Target, a predicted metal-sulfur cluster biosynthetic enzyme (MinD N-terminal domain family) from Methanopyri, possibly a single domain of it: MPSEEEVLKELKKVKDPHTGLDIVSMRLVEEVNADEENIEVVVRPTNPFCPSALMIVEQVKATLESAFEGVNVDVKLVGHVLTEEEE

Starting binder, a nanobody: QVQLVESGGGLVQAGGSLRLSCAASGYTSSINATGWYRQAPGKERELVAGINSRGTRTYYADSVKGRFTISRDNAKNTVYLQMNSLKPEDTAVYYCAALRHRRGLDVYWGQGTQVTVSS

The two are predicted to dock like this:
Amino acid sequence: MPSEEEVLKELKKVKDPHTGLDIVSMRLVEEVNADEENIEVVVRPTNPFCPSALMIVEQVKATLESAFEGVNVDVKLVGHVLTEEEE
Amino acid sequence: QVQLVESGGGLVQAGGSLRLSCAASGYTSSINATGWYRQAPGKERELVAGINSRGTRTYYADSVKGRFTISRDNAKNTVYLQMNSLKPEDTAVYYCAALRHRRGLDVYWGQGTQVTVSS
Repeated sequence: MPSEEEVLKELKKVKDPHTGLDIVSMRLVEEVNADEENIEVVVRPTNPFCPSALMIVEQVKATLESAFEGVNVDVKLVGHVLTEEEE
Repeated sequence: QVQLVESGGGLVQAGGSLRLSCAASGYTSSINATGWYRQAPGKERELVAGINSRGTRTYYADSVKGRFTISRDNAKNTVYLQMNSLKPEDTAVYYCAALRHRRGLDVYWGQGTQVTVSS
């Protein structure tokens, strides 16, 4: 069963390609929810216009899918101008 | 599952206009938003304009407001970027991205189309 602590350790492997710093240290990981079948990660970029946020989401999904086989991984991006729904 | 093909780039003189197209194919009904990004040599890729799938919300970077217009034709699954009053600083590779956000975010990028604005 993946724990939130184990998920966060894996997320430290994901770097912002612009800064070279891991996304956990940059405080981009807003939430982690994990159970035996599902991992959900909520990412909030520091800049709502930045395309690095989109690339980070893709890398988070790939990293967690590789580390936790058989677990459904959902990554949500909040606070980005293109993922904000109508108010 | 979603393929994006950009077109409409080219060489144009300052003050000129170009219209970029981003044609989507495949499983397009679930796309929530499409954005145009650009990347000049030695610079970060930046968001230029965006539009939601319903066409009710648009976004423009400050550097292009009043000059660029994003629109969509849902019958053709195509998003357009009309670029008017072009400046040399608009020179970049322009990329479209389609975003699907249901059980998480999926991002689909086009290959990019070069826009070159000569002075």

The site on the target combines a helix bearing Leu54, Met55, Val57 and Glu58, a strand from Asp74 to Leu77, and a loop that runs through Val81, Leu82 and Thr83 to an acidic tail. Phe49 and Pro51 lie in another loop. The nanobody starts with CDR3 against the helix and strand, CDR2 near the tail, and framework residues around Pro51, Leu54 and Leu82. Numbering is sequential along each chain, with no antibody scheme applied.

Every structure and binding effect here is a model's prediction, and none is an experimental finding. Each trial mutates the best binder so far, called the parent, and is compared with it.

Do A33G, L99T and G104A together weaken or strengthen binding to the target?

Result: They greatly strengthen predicted binding, and this design becomes the parent. In CDR3, Leu99 only packed against the target's Leu82, whereas Thr99 hydrogen-bonds to that residue's backbone and packs on Leu54. Ala104 rests on the target's Asp74, which glycine hardly reached, while position 33 in CDR1 stays at the fringe of Leu82. The framework also resettles, with binder Leu47 trading contacts at the target's Val81 and Leu82 for a backbone hydrogen bond to Pro51. Threonine plausibly suits a spot with both greasy side chains and exposed backbone, but no single mutation can take the credit.

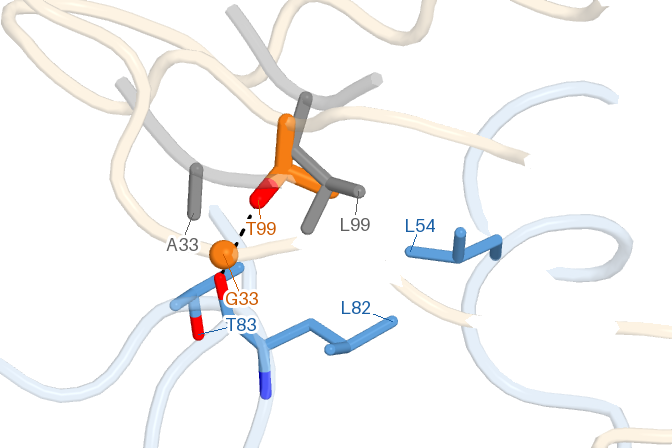
L99T and A33G beside the target's Leu54, Leu82 and Thr83, with old side chains gray, new ones orange and target residues blue. Each close-up shows one of several predicted models, with close polar atoms joined by dashes; the text follows the consensus of the predictions, so the two can differ.

Does binding survive I51M intact?

Result: No, it is predicted to weaken, so Ile51 stays. This CDR2 residue only grazes the target's Leu82, and methionine merely adds a glancing approach to Val81. Elsewhere, binder Tyr59 loses Val81 and Gly33 gains a backbone hydrogen bond to the target's Leu82. These contacts do not clearly explain the decline.

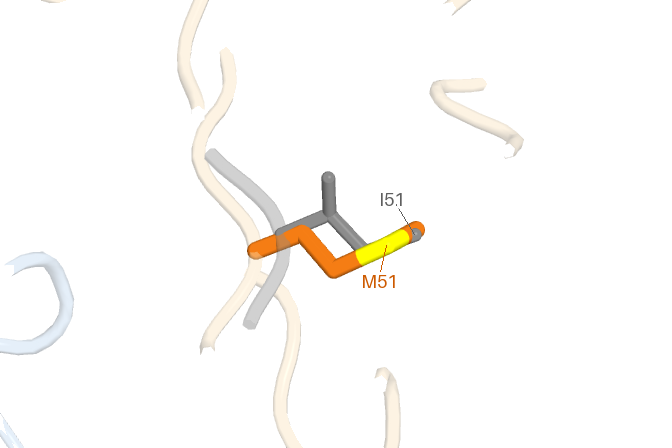
I51M, with no target residue close enough to be drawn.

Give a verdict on R57A, T99Q and V107A together: tighter, looser, or same binding?

Result: Much looser, by prediction, and the parent stands. In the parent, Arg57 forms a salt bridge with the target's Glu84, Thr99 bonds to the backbone of Leu82, and both Thr99 and Val107 lean on Leu54. The mutant cannot be placed reliably, so its contacts are unknown. Removing a charge, lengthening a polar side chain and trimming a hydrophobic one could each hurt, and this trial cannot separate them.

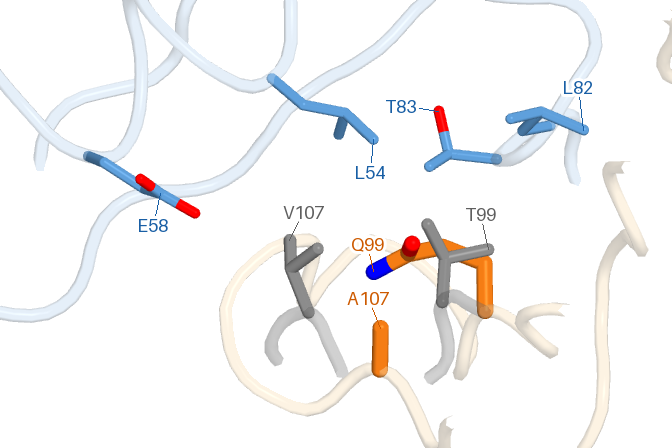
T99Q and V107A with the target's Leu54, Glu58, Leu82 and Thr83.

How does predicted affinity change with G50Y?

Result: It falls sharply, and the mutation is dropped. Gly50 in CDR2 lies just within reach of the target's Leu82. With tyrosine there, no trustworthy complex emerges. The likely reason is that an aromatic ring needs more room than the target's loop leaves.

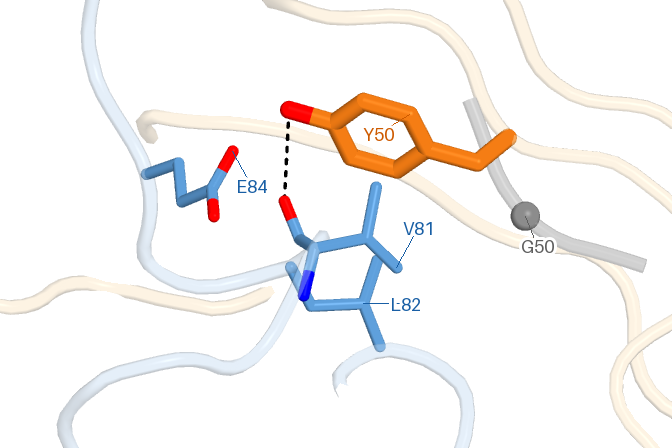
G50Y with the target's Val81, Leu82 and Glu84.

Does T99Y weaken or strengthen binding?

Result: It weakens predicted binding, and Thr99 is kept. Tyrosine still touches the target's Leu54, but gives up the hydrogen bond to Leu82 and reaches over to Thr83 and Leu77, bonding to the latter's backbone. Binder His101 loses those very contacts and shifts to the target's Asp74. The ring seems to displace a neighbor, so its new contacts come at a price.

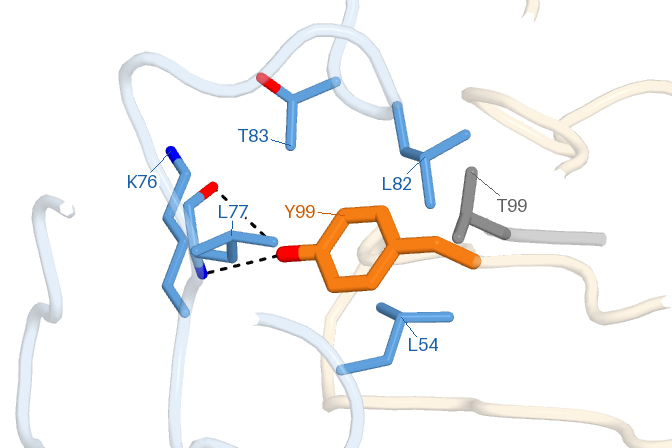
T99Y among the target's Leu54, Lys76, Leu77, Leu82 and Thr83.

Does binding survive V107P intact?

Result: No, it is predicted to weaken greatly, and the parent is unchanged. Val107 in CDR3 packs against the target's Leu54, while the proline variant has no dependable placement. Proline restricts the backbone and removes its amide hydrogen, so it may distort the loop as well as disturb that packing.

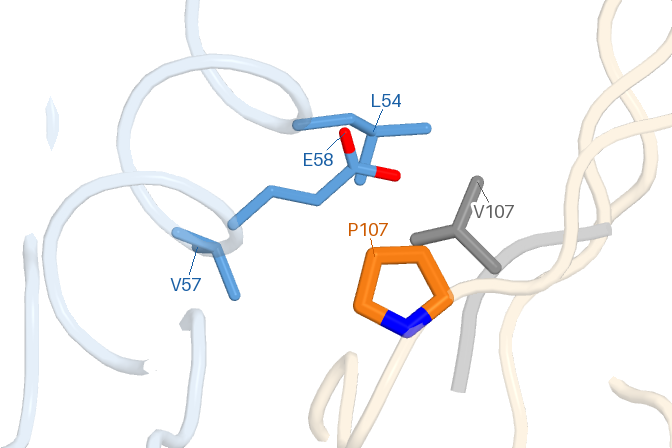
V107P with the target's Leu54, Val57 and Glu58.

What is the verdict on H101Q: tighter, looser, or the same?

Result: Tighter in the prediction, and Gln101 is carried forward. His101 in CDR3 packed on the target's Lys76, Leu77 and Thr83 and hydrogen-bonded to the backbone of Leu77. Glutamine keeps all of this except the packing on Leu77. A flexible amide may make that bond more comfortably than a rigid ring, though the contacts alone do not account for the gain.

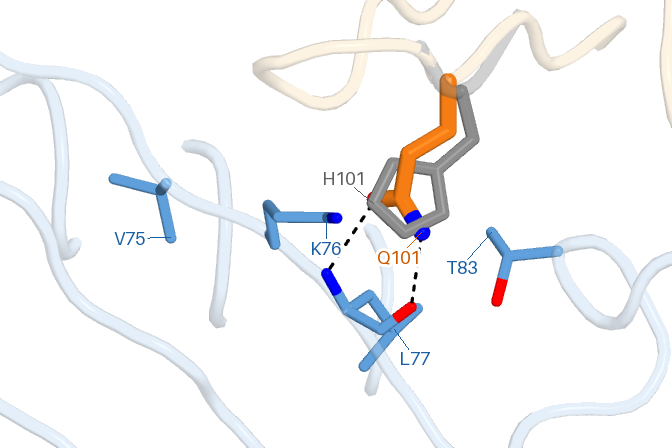
H101Q with the target's Val75, Lys76, Leu77 and Thr83.

Describe the change in predicted affinity resulting from T56S.

Result: It holds about steady, and the parent keeps Thr56. Either residue at this CDR2 position only brushes the target's Glu86. Serine retains the hydroxyl and sheds a methyl group that apparently does little here.

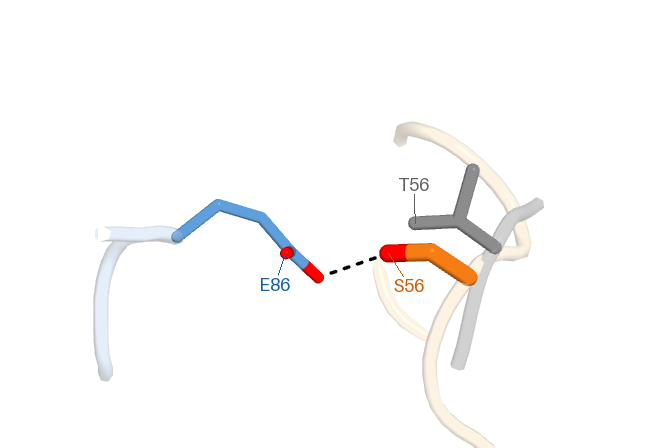
T56S near the target's Glu86.

Does Y59S weaken or strengthen binding?

Result: It strengthens predicted binding, giving a new parent. Despite its smaller size, Ser59 in CDR2 still contacts the target's Phe49 and Val81, as tyrosine did. Binder Arg57 also regains the salt bridge to the target's Glu84 seen in an earlier parent. Removing the ring may let CDR2 settle more favorably against the target's loops.

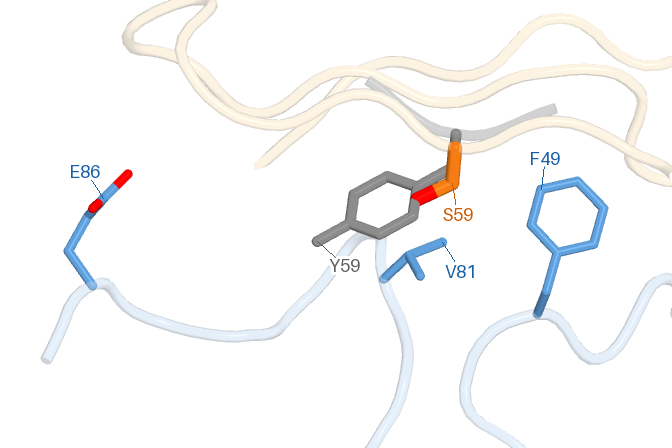
Y59S with the target's Phe49, Val81 and Glu86.

Does binding survive A97I intact?

Result: No, the model has it weakening greatly, so Ala97 remains. At the base of CDR3, alanine scarcely meets the target's Leu54, whereas isoleucine packs on both Leu54 and Leu82. However, binder Tyr37 loses the target's Met55 and Leu82, bonding instead to the backbone of Pro51, and binder Glu44 loses Pro17. The added bulk appears to disrupt the framework's fit, even though it is hydrophobic like its surroundings.

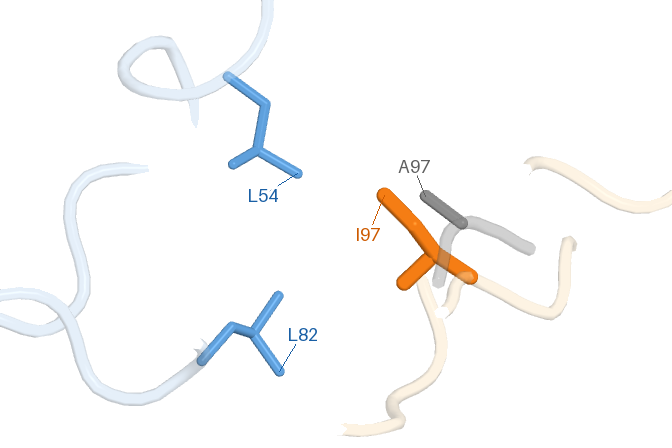
A97I with the target's Leu54 and Leu82.

Give a verdict on R54H: tighter, looser, or the same?

Result: About the same, as modelled, and the mutation is not adopted. The binder's Arg54, in CDR2, packs against the target's Glu86 and forms a salt bridge with it, while histidine barely reaches it. Charge pairs on a terminal tail often compete with water, which may explain why this one is dispensable.

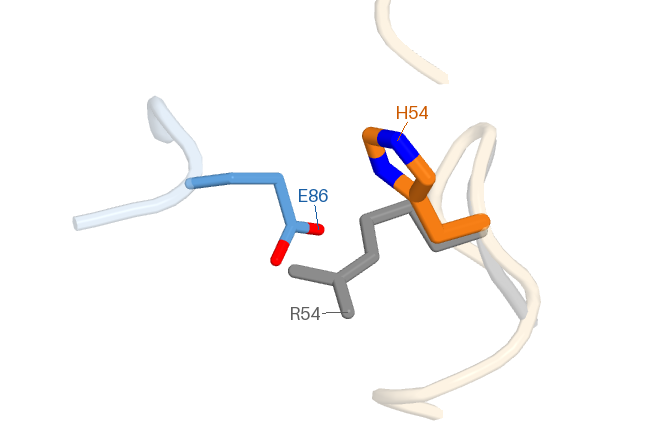
R54H near the target's Glu86.

What happens to predicted affinity with L105W?

Result: It drops steeply, and Leu105 is retained. This CDR3 leucine packs on the target's Val57 and Leu77 while its backbone hydrogen-bonds to that of Val75. The tryptophan variant yields no credible arrangement. The space between helix and strand probably fits leucine but not a broad double ring, which could also pull the backbone bond apart.

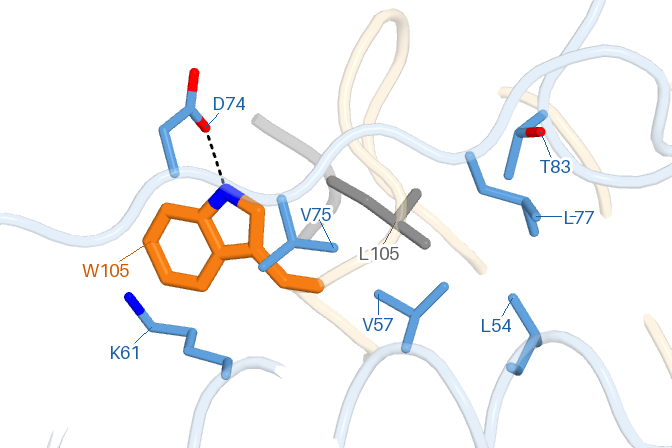
L105W among the target's Leu54, Val57, Lys61, Asp74, Val75, Leu77 and Thr83.

Does G50A weaken or strengthen binding?

Result: Neither; predicted binding is essentially steady, and Gly50 stays. Alanine packs on the target's Val81 and Leu82, where glycine had only a faint touch on Leu82, but binder Ser59 loses Val81. Taken with G50Y, this suggests room for a methyl group, without net benefit, and too little for a ring.

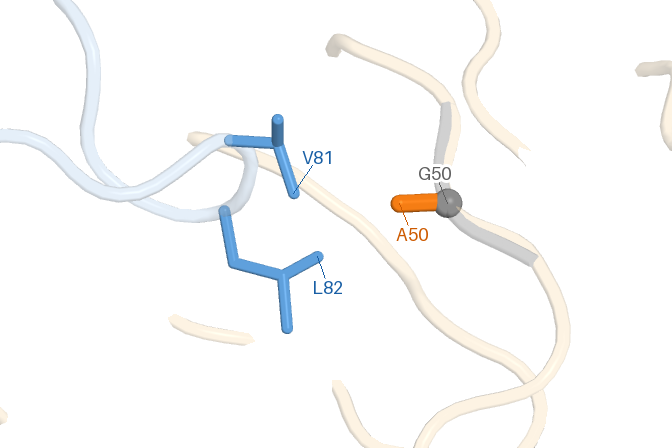
G50A with the target's Val81 and Leu82.

Does binding survive R103G intact?

Result: Yes, it is computed to be roughly intact, and with no clear gain the parent keeps Arg103. This CDR3 arginine forms salt bridges with the target's Glu40 and Asp74 and packs on Asp74. Glycine gives these up and only skims Lys76. As with R54H, a convincing-looking charge pairing seems to contribute little overall.

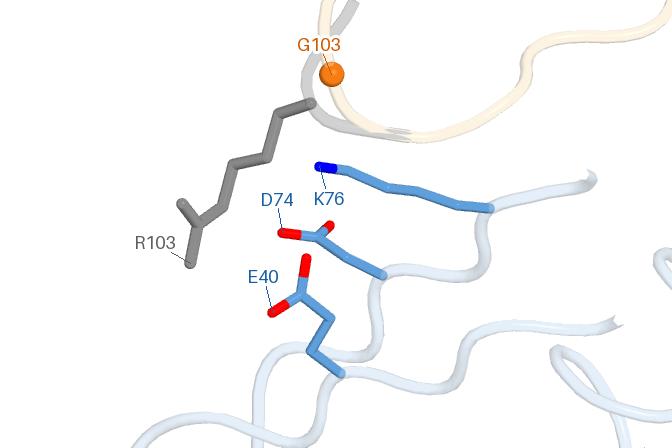
R103G with the target's Glu40, Asp74 and Lys76.

What is the verdict on G35D: tighter, looser, or the same?

Result: Far looser, according to the model, and it is set aside. Gly35 in CDR1 hardly touches the target's Leu82, while aspartate presses a carboxylate against it. Binder Tyr37 loses the target's Met55 and Leu82, and Glu44 loses Pro17, just as with A97I. Crowding is a likely cause, perhaps worsened by burying a charge against leucine.

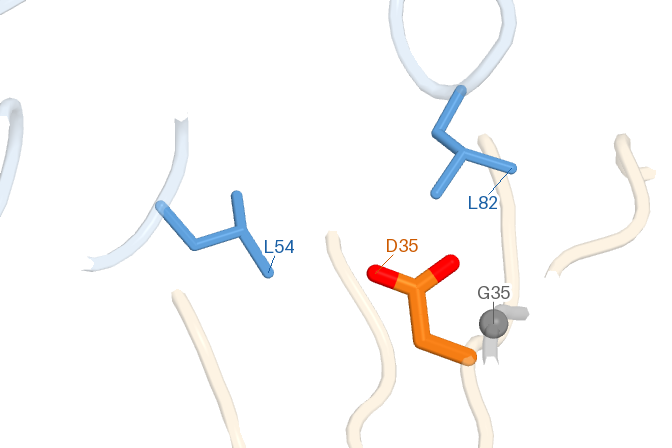
G35D with the target's Leu54 and Leu82.

Describe the change in predicted affinity resulting from G33E, R102N and R103L together.

Result: It falls a long way, and none of them is kept. Glu33 packs on the target's Leu82, which glycine only bordered. Position 102 stays marginal to Lys76, and Leu103 loses the salt bridges to Glu40 and Asp74. In CDR2, Asn52 loses its hydrogen bond to the target's Glu86, Arg54 its packing there, and Ser59 its contact with Val81. Since R103G was tolerated, suspicion falls on a new acid beside Leu82 and the acidic tail, but no trial isolates it.

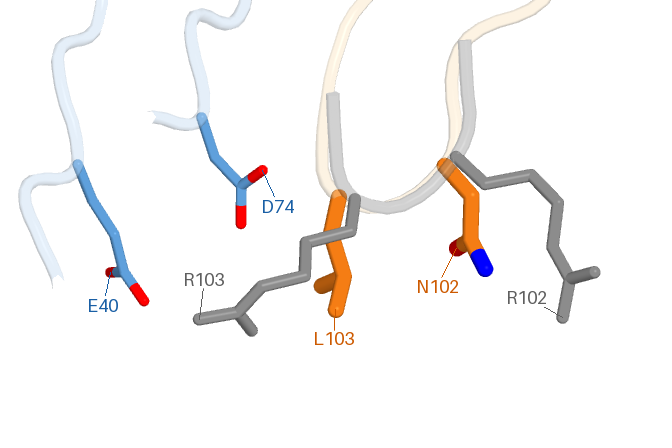
R103L and R102N with the target's Glu40 and Asp74.

The best design overall carries A33G, Y59S, L99T, H101Q and G104A. It is predicted to bind far better than the starting nanobody, with a confidently modelled interface.

Its sequence: QVQLVESGGGLVQAGGSLRLSCAASGYTSSINGTGWYRQAPGKERELVAGINSRGTRTSYADSVKGRFTISRDNAKNTVYLQMNSLKPEDTAVYYCAATRQRRALDVYWGQGTQVTVSS

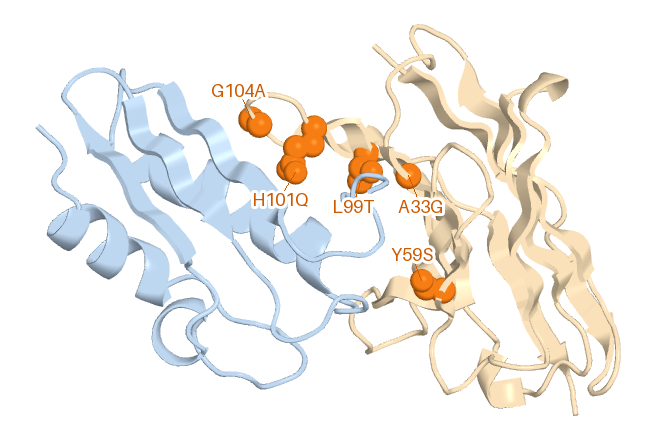
The whole final complex, with the target pale blue, the binder pale orange and side chains that differ from the start as orange spheres.

What does this target want from a binder? The predictions favor a close fit around its Leu54 and Leu82, supported by hydrogen bonds to its exposed backbone. On the binder, that means a compact polar Thr99 reaching the backbone of the target's Leu82, Gln101 reaching that of Leu77, and Leu105 packing between helix and strand while pairing with Val75. Binder Val107, Tyr37 and Trp109 cover the helix, and Leu47 meets the target's Phe49 and Pro51, though these framework residues were never varied.

The predictions also favor small side chains at binder positions 35, 50 and 97, and serine over tyrosine at 59. Glycine at 33 and alanine at 104 belong to the best design but were never tested alone. Positions 54, 56 and 103 tolerate the single changes tried, even where salt bridges are lost. The things to avoid are aromatic bulk at 50, 99 or 105, a larger hydrophobe at 97, methionine at 51, proline at 107 and, probably, acidic side chains against the target's Leu82.